# Reviewing a minibinder interface on a SnoaL-like domain protein

A loop phenylalanine stood out at this site on the SnoaL-like domain protein from Gimesia aquarii, with side chains from two binder helices and a loop gathered around it. All structures and outcomes described here came from computed models of the complex, and none was measured.

Target sequence: MTNRDLTLCFIERFCAGDVEGLVSILAENLQFRGPFHQFESREGYLTCLRHDPPVPSQFQVVSITESEDQVAVFFEYQKSNESVLIAQLFKCFDNQITEILLVFDGRGFVPD

Starting binder sequence: SDEEVARLVRRLLRKLRRFAREFKSSELLYILRANRRRARRNPGSRRRVLRTLEFLAFLTGVGEGPDEDDEDDEDDEDD

Predicted starting complex, target first:
């Protein structure tokens, strides 16, 4: 499985709400850094998701760029008539994701 | 309906505030407080607030459906 395929698998399974499907593609020492929280292990990340799994969501890939052990994915999360641009930078090793950085376009999230 | 939108806003605010407190995310708490104030002071904004909360739920991995705690009515009624 290429690093590109691995990261697409992550986004697809997350957006499907398939938390258990993430176990095999995440390294035990996963480092996750999001805009609001972070985890230093796969177990920490998955425990959070198992408690209250994400609802199935629609997404559309805008761009994928792979270089060395890194994959940058730009995608839109889609709900109703609106979307939010999200970027994730992944690092991969031995057919597993070892690092995830998640950023998003936050303009408009704080009301005027 | 307007009642359903208000209920969903309340649900997501409660779930996301719980998440933000667990992870000590002052950034998320700030965003949630601002959106809660908007929705309480301007009912016409509730649908826009709901969309914001739905995106925040996706970004954090918080579910949007009812859970065991959704049956409790002890949320922000003391404001």
């Amino acid at each position: 499985m290429t690093n590109r395929d691995l990261t697409l698998c992550f986004i697809e399974r997350f957006c499907a709400g398939d938390v258990e499907g993430l176990v095999s593609i995440l390294a035990e020492n996963l480092q996750f850094r999001g805009p609001f929280h972070q985890f230093e292990s796969r177990e920490g990340y998955l425990t959070c998701l198992r408690h209250d799994p994400p609802v199935p969501s629609q997404f559309q890939v805008v761009s994928i760029t792979e270089s060395e052990d890194q994959v940058a994915v730009f995608f839109e999360y889609q709900k109703s008539n609106e979307s939010v641009l999200i970027a994730q930078l992944f690092k991969c090793f031995d057919n597993q994701i070892t690092e995830i950085l998640l950023v998003f376009d936050g303009r408009g999230f704080v009301p005027d | 309906s307007d009642e359903e939108v208000a209920r969903l806003v309340r649900r997501l605010l409660r779930k996301l505030r719980r998440f933000a407190r667990e992870f000590k995310s002052s950034e998320l708490l700030y965003i949630l407080r601002a959106n809660r104030r908007r929705a309480r002071r301007n009912p016409g904004s509730r649908r826009r607030v709901l969309r914001t909360l739905e995106f925040l739920a996706f970004l954090t991995g918080v579910g949007e459906g009812p859970d065991e705690d959704d049956e409790d009515d002890e949320d922000d009624e003391d404001d």

That phenylalanine was the target's Phe36, met by binder Ser25, Glu27, Leu28, Ile31 and Leu56. The binder's helix 1 lay against target His37 and Asp52, and helix 2 followed the target loop from Phe109 to Pro111. Helix 3 faced the target strands carrying Tyr77, Val84 and Ile86.

## Helix 3 and the target's strands

Trial 1 mutated binder Phe58 to Arg, which was computed to be strongly unfavorable. The phenyl ring had rested among target Phe14, Cys15, Ser57, Phe75, Tyr77 and Ile86, whereas the arginine variant could not be placed reliably. Burying a charge in such largely nonpolar surroundings was probably costly. The starting design remained the running best.

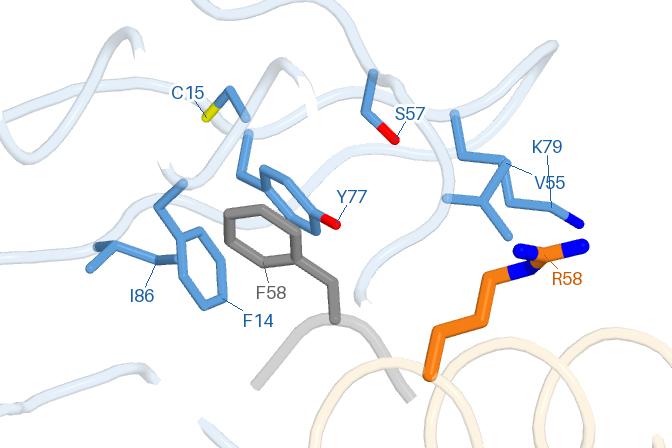
Binder Phe58 to Arg near target Phe14, Tyr77 and Ile86, with the old side chain gray, the new one orange and target residues blue. In every panel, a dashed line is a polar contact in that particular model; the discussion ignores those that don't recur across predictions.

Trial 2 combined binder Phe58 to Leu with Leu59 to Val, and the pair was computed to be highly unfavorable. Leu59 had lain against target Ile86 and Phe104, beside the patch covered by binder Phe58. The variant had no trustworthy binding arrangement and was dropped. Shrinking adjacent side chains together may have left too much empty space, although neither mutation could be blamed individually.

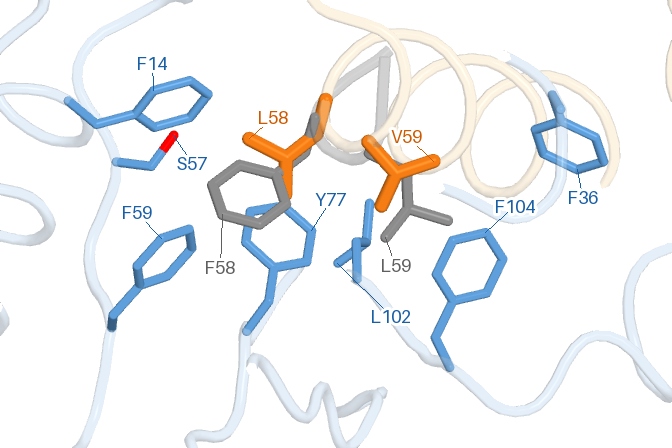
Binder Phe58 to Leu and Leu59 to Val, with target Phe14, Tyr77 and Phe104.

In trial 3, binder Phe23 to His and Phe55 to Met were together computed to be favorable. His23 retained the contacts with target His37 and Phe39 but lost Cys48. Met55 stayed against target Tyr77, Glu82, Ser83 and Phe109 while losing Val84. A flexible methionine or a more polar ring may have fitted more comfortably, but the contacts did not explain the gain. Both mutations entered the running best.

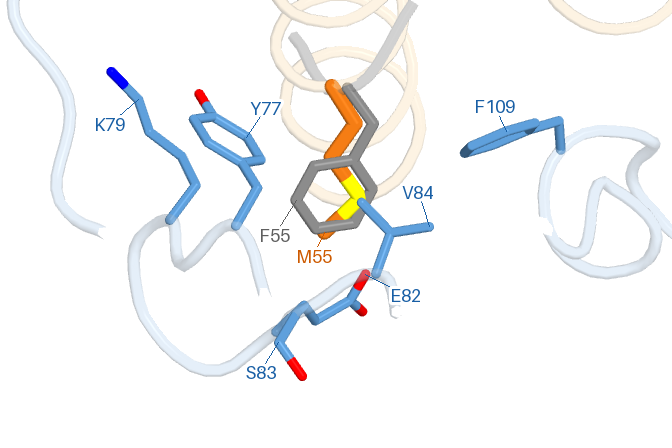
Binder Phe55 to Met among target Tyr77, Glu82, Val84 and Phe109.

## Around the target's Phe36 and Phe109

Changing binder Glu27 to Lys in trial 4 was computed to be about neutral. Either side chain leaned on target Phe36 from helix 2, suggesting that the contact relied on the carbon stem more than the charged tip. Glu27 was retained.

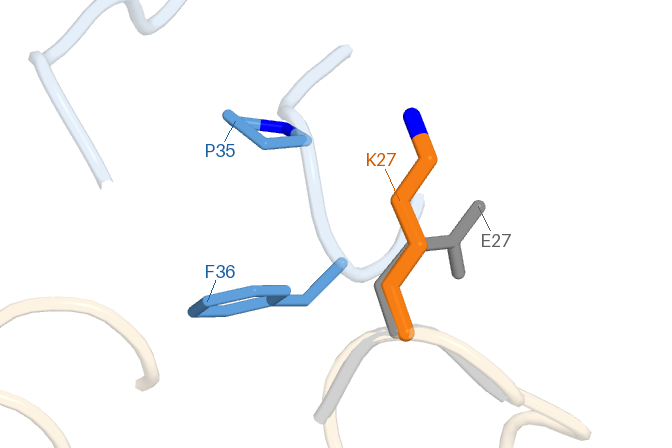
Binder Glu27 to Lys beside target Pro35 and Phe36.

Trial 5 introduced His23 to Asp and Leu59 to Pro into the binder, a combination computed to be very unfavorable. His23 had touched target His37 and Phe39, and Leu59 had reached target Ile86, Phe104 and Phe109. No dependable complex emerged, and neither mutation was kept. Proline lacks the backbone amide hydrogen that helps hold a helix together, so it plausibly distorted helix 3, though the aspartate could also have contributed.

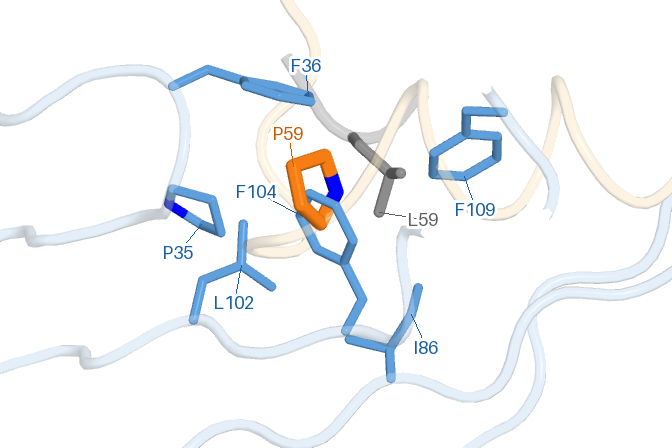
Binder Leu59 to Pro, overlaid on the earlier design's pose, near target Ile86, Phe104 and Phe109.

Binder His23 to Asn, Ala34 to Asp and Phe58 to Tyr made up trial 6, which was computed to be strongly unfavorable. The binder's placement became uncertain, and the set was discarded. It had removed the ring beside target His37 and Phe39, put a charge where alanine met target Pro111, and added a hydroxyl to the ring facing target Phe14 and Ile86. Any of these could have disturbed nonpolar packing.

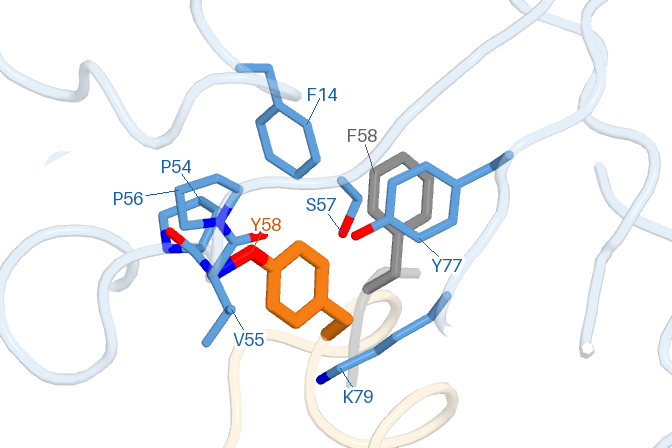
Binder Phe58 to Tyr near target Phe14, Ser57 and Tyr77.

For trial 7, binder Leu56 to Ser, Leu59 to Ala and Glu68 to Gln were computed to be unfavorable by a wide margin. Leu56 had bridged target Phe36 and Phe109, Leu59 had covered target Ile86, Phe104 and Phe109, and Glu68 had lacked a consistent partner. The variant gave no reliable complex and was set aside. Loss of the leucines' hydrophobic bulk seemed the likeliest cause, though it was not isolated.

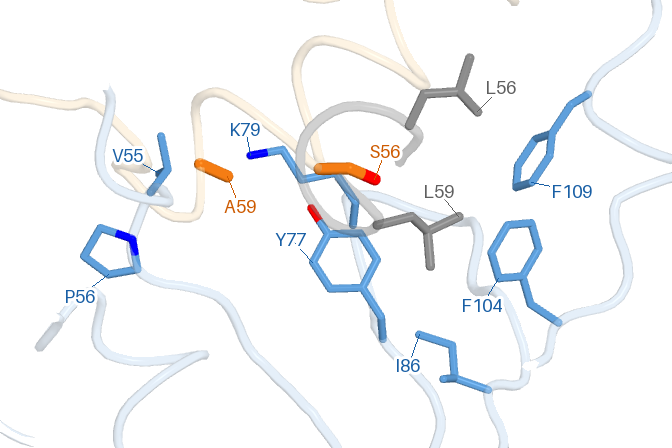
Binder Leu59 to Ala and Leu56 to Ser, superimposed on the earlier design's pose, with target Ile86, Phe104 and Phe109.

Trial 8, binder Thr52 to Ile, was computed to make little difference. Both residues sat against target Phe109. Elsewhere, binder Met55 gained contact with target Val84, while binder Glu64 lost its salt bridge to target Lys79. These shifts may have offset each other, and Thr52 stayed.

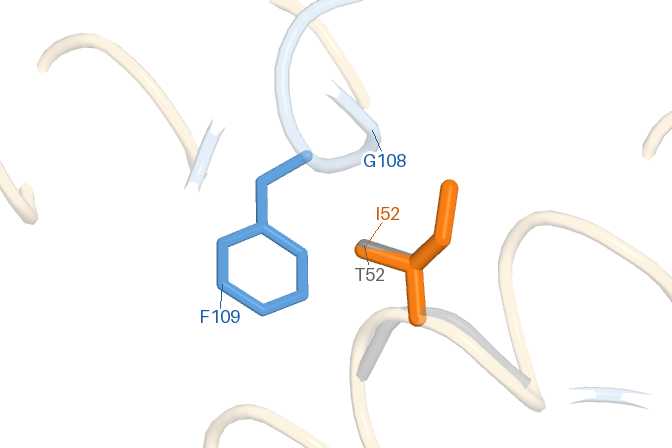
Binder Thr52 to Ile next to target Gly108 and Phe109.

## The target's His37, Asp52 and their surroundings

Trial 9 brought together binder Phe19 to Met, Glu54 to Gln and Phe58 to Leu, and was computed to be favorable. Met19 kept target His37 but gave up Cys48, and Gln54 lay against target Lys79 as the glutamate had. Leu58 held on to just target Ser57 and Tyr77 from the phenylalanine's broad patch.

Other contacts shifted too. Binder His23 gained a hydrogen bond to the backbone of target Gln38, while binder Ser25 lost its bond to the backbone of target Phe36. Binder Met55 exchanged target Tyr77 for Val84, and binder Leu59 picked up that tyrosine. The benefit may have come from this resettling, with no single mutation identifiable as its source. Leucine was evidently tolerated at position 58 here, so trial 2 probably reflected Val59 or the different surrounding sequence. All three mutations were carried forward.

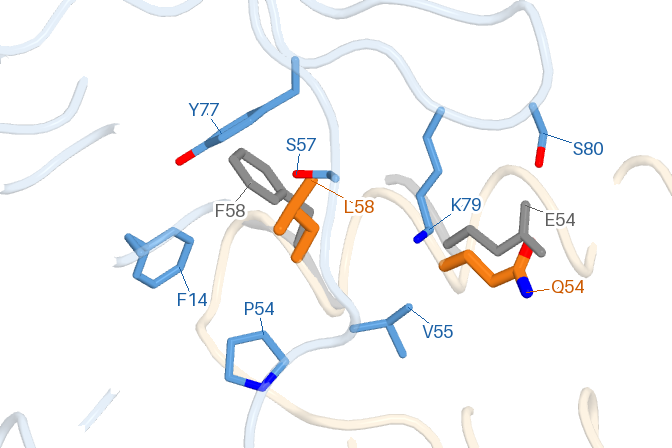
Binder Phe58 to Leu and Glu54 to Gln, with target Ser57, Tyr77 and Lys79.

Binder Lys15 to Arg, the sole mutation in trial 10, was computed to be highly unfavorable. Lysine had formed a salt bridge with target Asp52, which arginine only grazed. Hydrogen bonds also disappeared between the backbone of binder Gly63 and target Asp52, and between binder His23 and the backbone of target Gln38. Because the charge was unchanged, the inference was that arginine's longer reach and broad, flat tip did not suit the local geometry. Lys15 was kept.

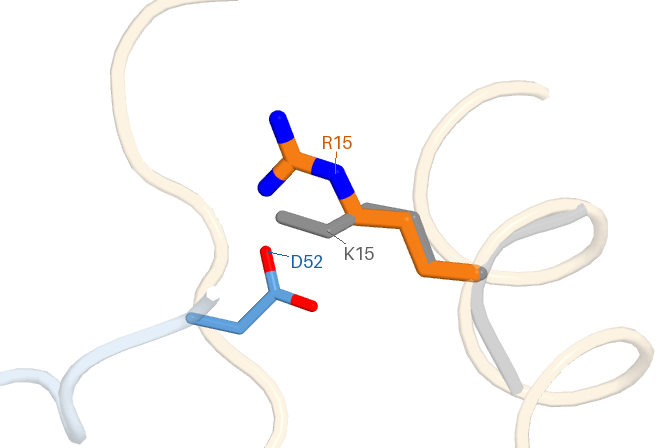
Binder Lys15 to Arg beside target Asp52.

Trial 11 applied binder Glu27 to Lys to the updated running best, and the effect was computed to be negligible. Glutamate now only brushed target Phe36, while lysine rested against it more fully. That closer contact brought no clear predicted benefit, and the mutation was not adopted.

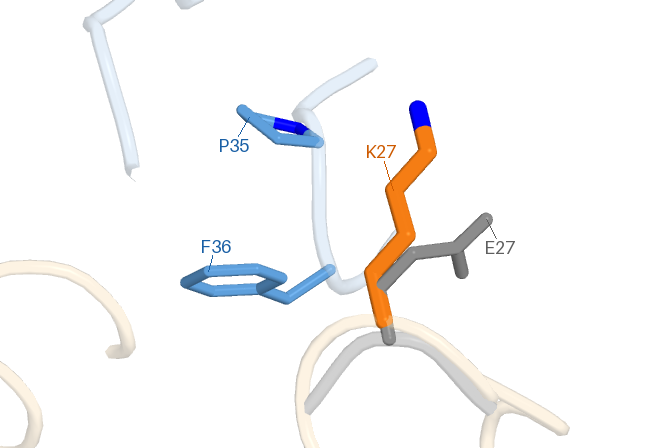
Binder Glu27 to Lys alongside target Pro35 and Phe36.

In trial 12, the set of binder Lys15 to Glu, Ser25 to Val and Val62 to Met was computed to be very unfavorable. Lys15 had paired with target Asp52, Ser25 had met target Phe36, and Val62 had skimmed target Asp52 and Pro54. The variant could not be positioned with confidence and was dropped. Repulsion between Glu15 and the target aspartate was a plausible cause, consistent with the sensitivity seen in trial 10, but the bulkier loop residues may also have mattered.

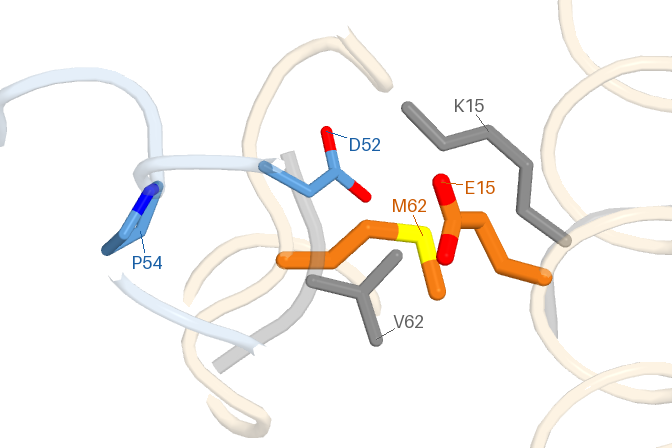
Binder Val62 to Met and Lys15 to Glu, overlaid on the earlier design's pose, near target Asp52 and Pro54.

## The target's Tyr77 to Ile86 segment

Trial 13 changed binder Tyr30 to Phe, Leu58 to Ile and Thr60 to Ser, with a result computed to be strongly unfavorable. Phe30 preserved the contact with target Val110. Ile58 kept target Tyr77 but traded Ser57 for Phe14 and Lys79. Ser60 maintained a backbone hydrogen bond to target His37, yet lost the threonine's packing against Phe36 and His37.

Target Tyr77 also passed from binder Leu59 to Met55, and the salt bridge between binder Glu64 and target Lys79 broke. Small changes of shape may have reseated helix 3, although their individual effects could not be separated. The running best was unchanged.

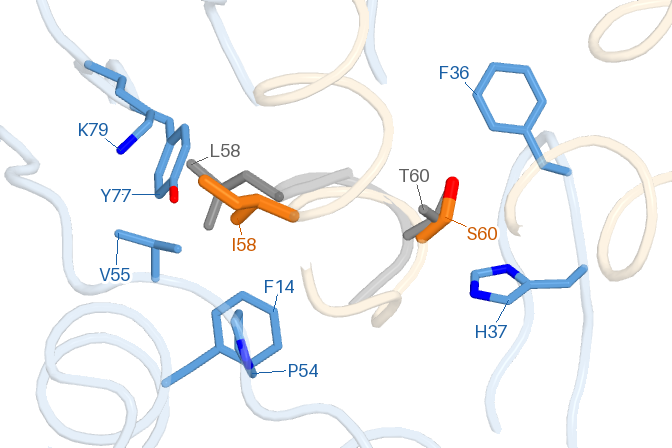
Binder Leu58 to Ile and Thr60 to Ser, with target Phe14, Phe36, His37 and Tyr77.

Mutating binder Leu59 to Ile in trial 14 was computed to be favorable. Isoleucine retained target Tyr77, Ile86, Phe104 and Phe109 and additionally reached Val84. The two side chains are isomers, so branching nearer the backbone probably matched this hydrophobic surface better. Valine, tried alongside another mutation in trial 2, shares that branching but is a carbon smaller. Ile59 joined the running best.

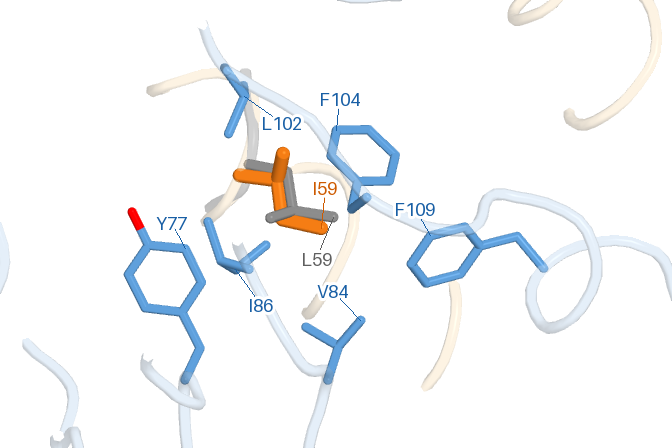
Binder Leu59 to Ile among target Tyr77, Val84, Ile86, Phe104 and Phe109.

Trial 15 grouped binder Leu28 to Thr, Arg51 to His and Leu58 to Tyr, and was computed to be heavily unfavorable. Leu28 had pressed against target Phe36, Arg51 had formed a salt bridge with target Glu82, and Leu58 had met target Ser57, Tyr77 and Lys79. With no credible bound arrangement, reduced packing, a lost charge pair and crowding by tyrosine all remained possible explanations. None of the mutations was retained.

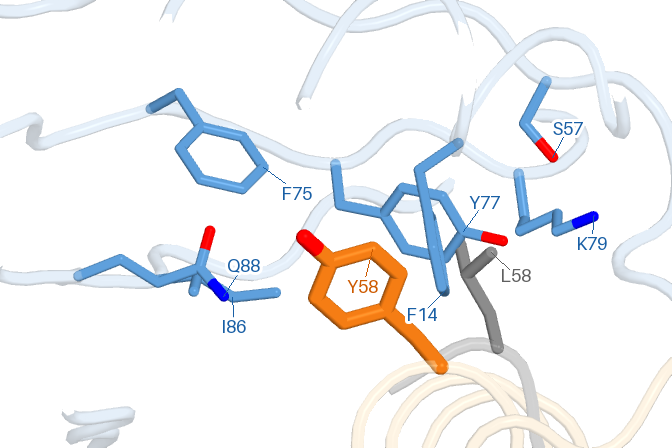
Binder Leu58 to Tyr near target Phe14, Ser57, Tyr77 and Lys79.

Binder Lys was substituted at position 51 in trial 16, and this Arg51 to Lys mutation was computed to be roughly neutral. Lysine still lay against target Glu82 but no longer formed the salt bridge, suggesting that this charge pair contributed little. Arg51 remained in place.

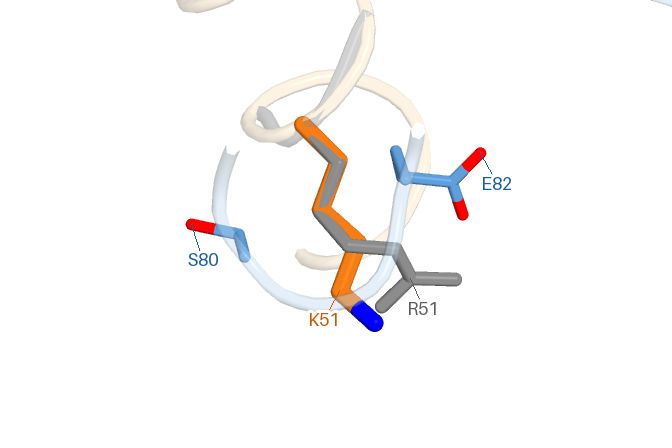
Binder Arg51 to Lys beside target Ser80 and Glu82.

## The whole interface

The best design overall came from trial 14 and was computed to be far more favorable than the start, with a confidently predicted interface. It carried Phe19 to Met, Phe23 to His, Glu54 to Gln, Phe55 to Met, Phe58 to Leu and Leu59 to Ile.

Final binder sequence: SDEEVARLVRRLLRKLRRMAREHKSSELLYILRANRRRARRNPGSRRRVLRTLQMLALITGVGEGPDEDDEDDEDDEDD

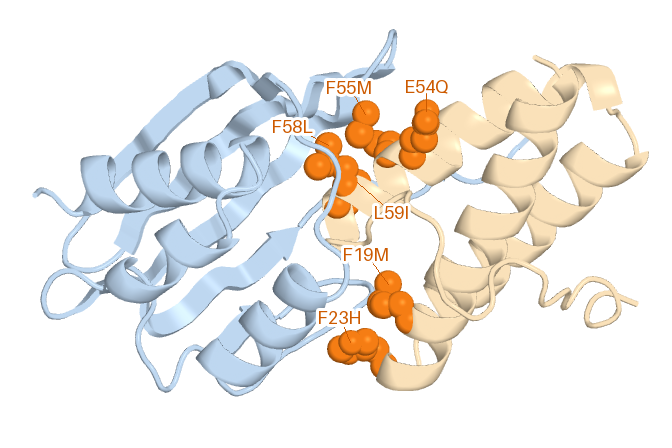
The final complex, with the target pale blue, the binder pale orange and side chains that differ from the start as orange spheres.

The predictions favored a hydrophobic center, with binder Leu28, Ile31 and Leu56 around target Phe36, and binder Met55, Leu58 and Ile59 along the target's strands. Fit appeared to matter more than aromatic bulk, and Ile59 was the only improvement traced to a single mutation. At the edge, they favored lysine specifically at binder position 15, opposite target Asp52. The preferred model also kept hydrogen bonds from binder His23 and the backbones of Thr60 and Gly63, while binder positions 27, 51 and 52 tolerated the single substitutions tried.

The predictions argued most directly against arginine at binder positions 15 and 58. With less certainty, because the mutations came in groups, they also disfavored an acid at 15, tyrosine or isoleucine at 58, proline or smaller side chains at 59, and small polar replacements for the binder's Leu28, Leu56 and Thr60 around target Phe36.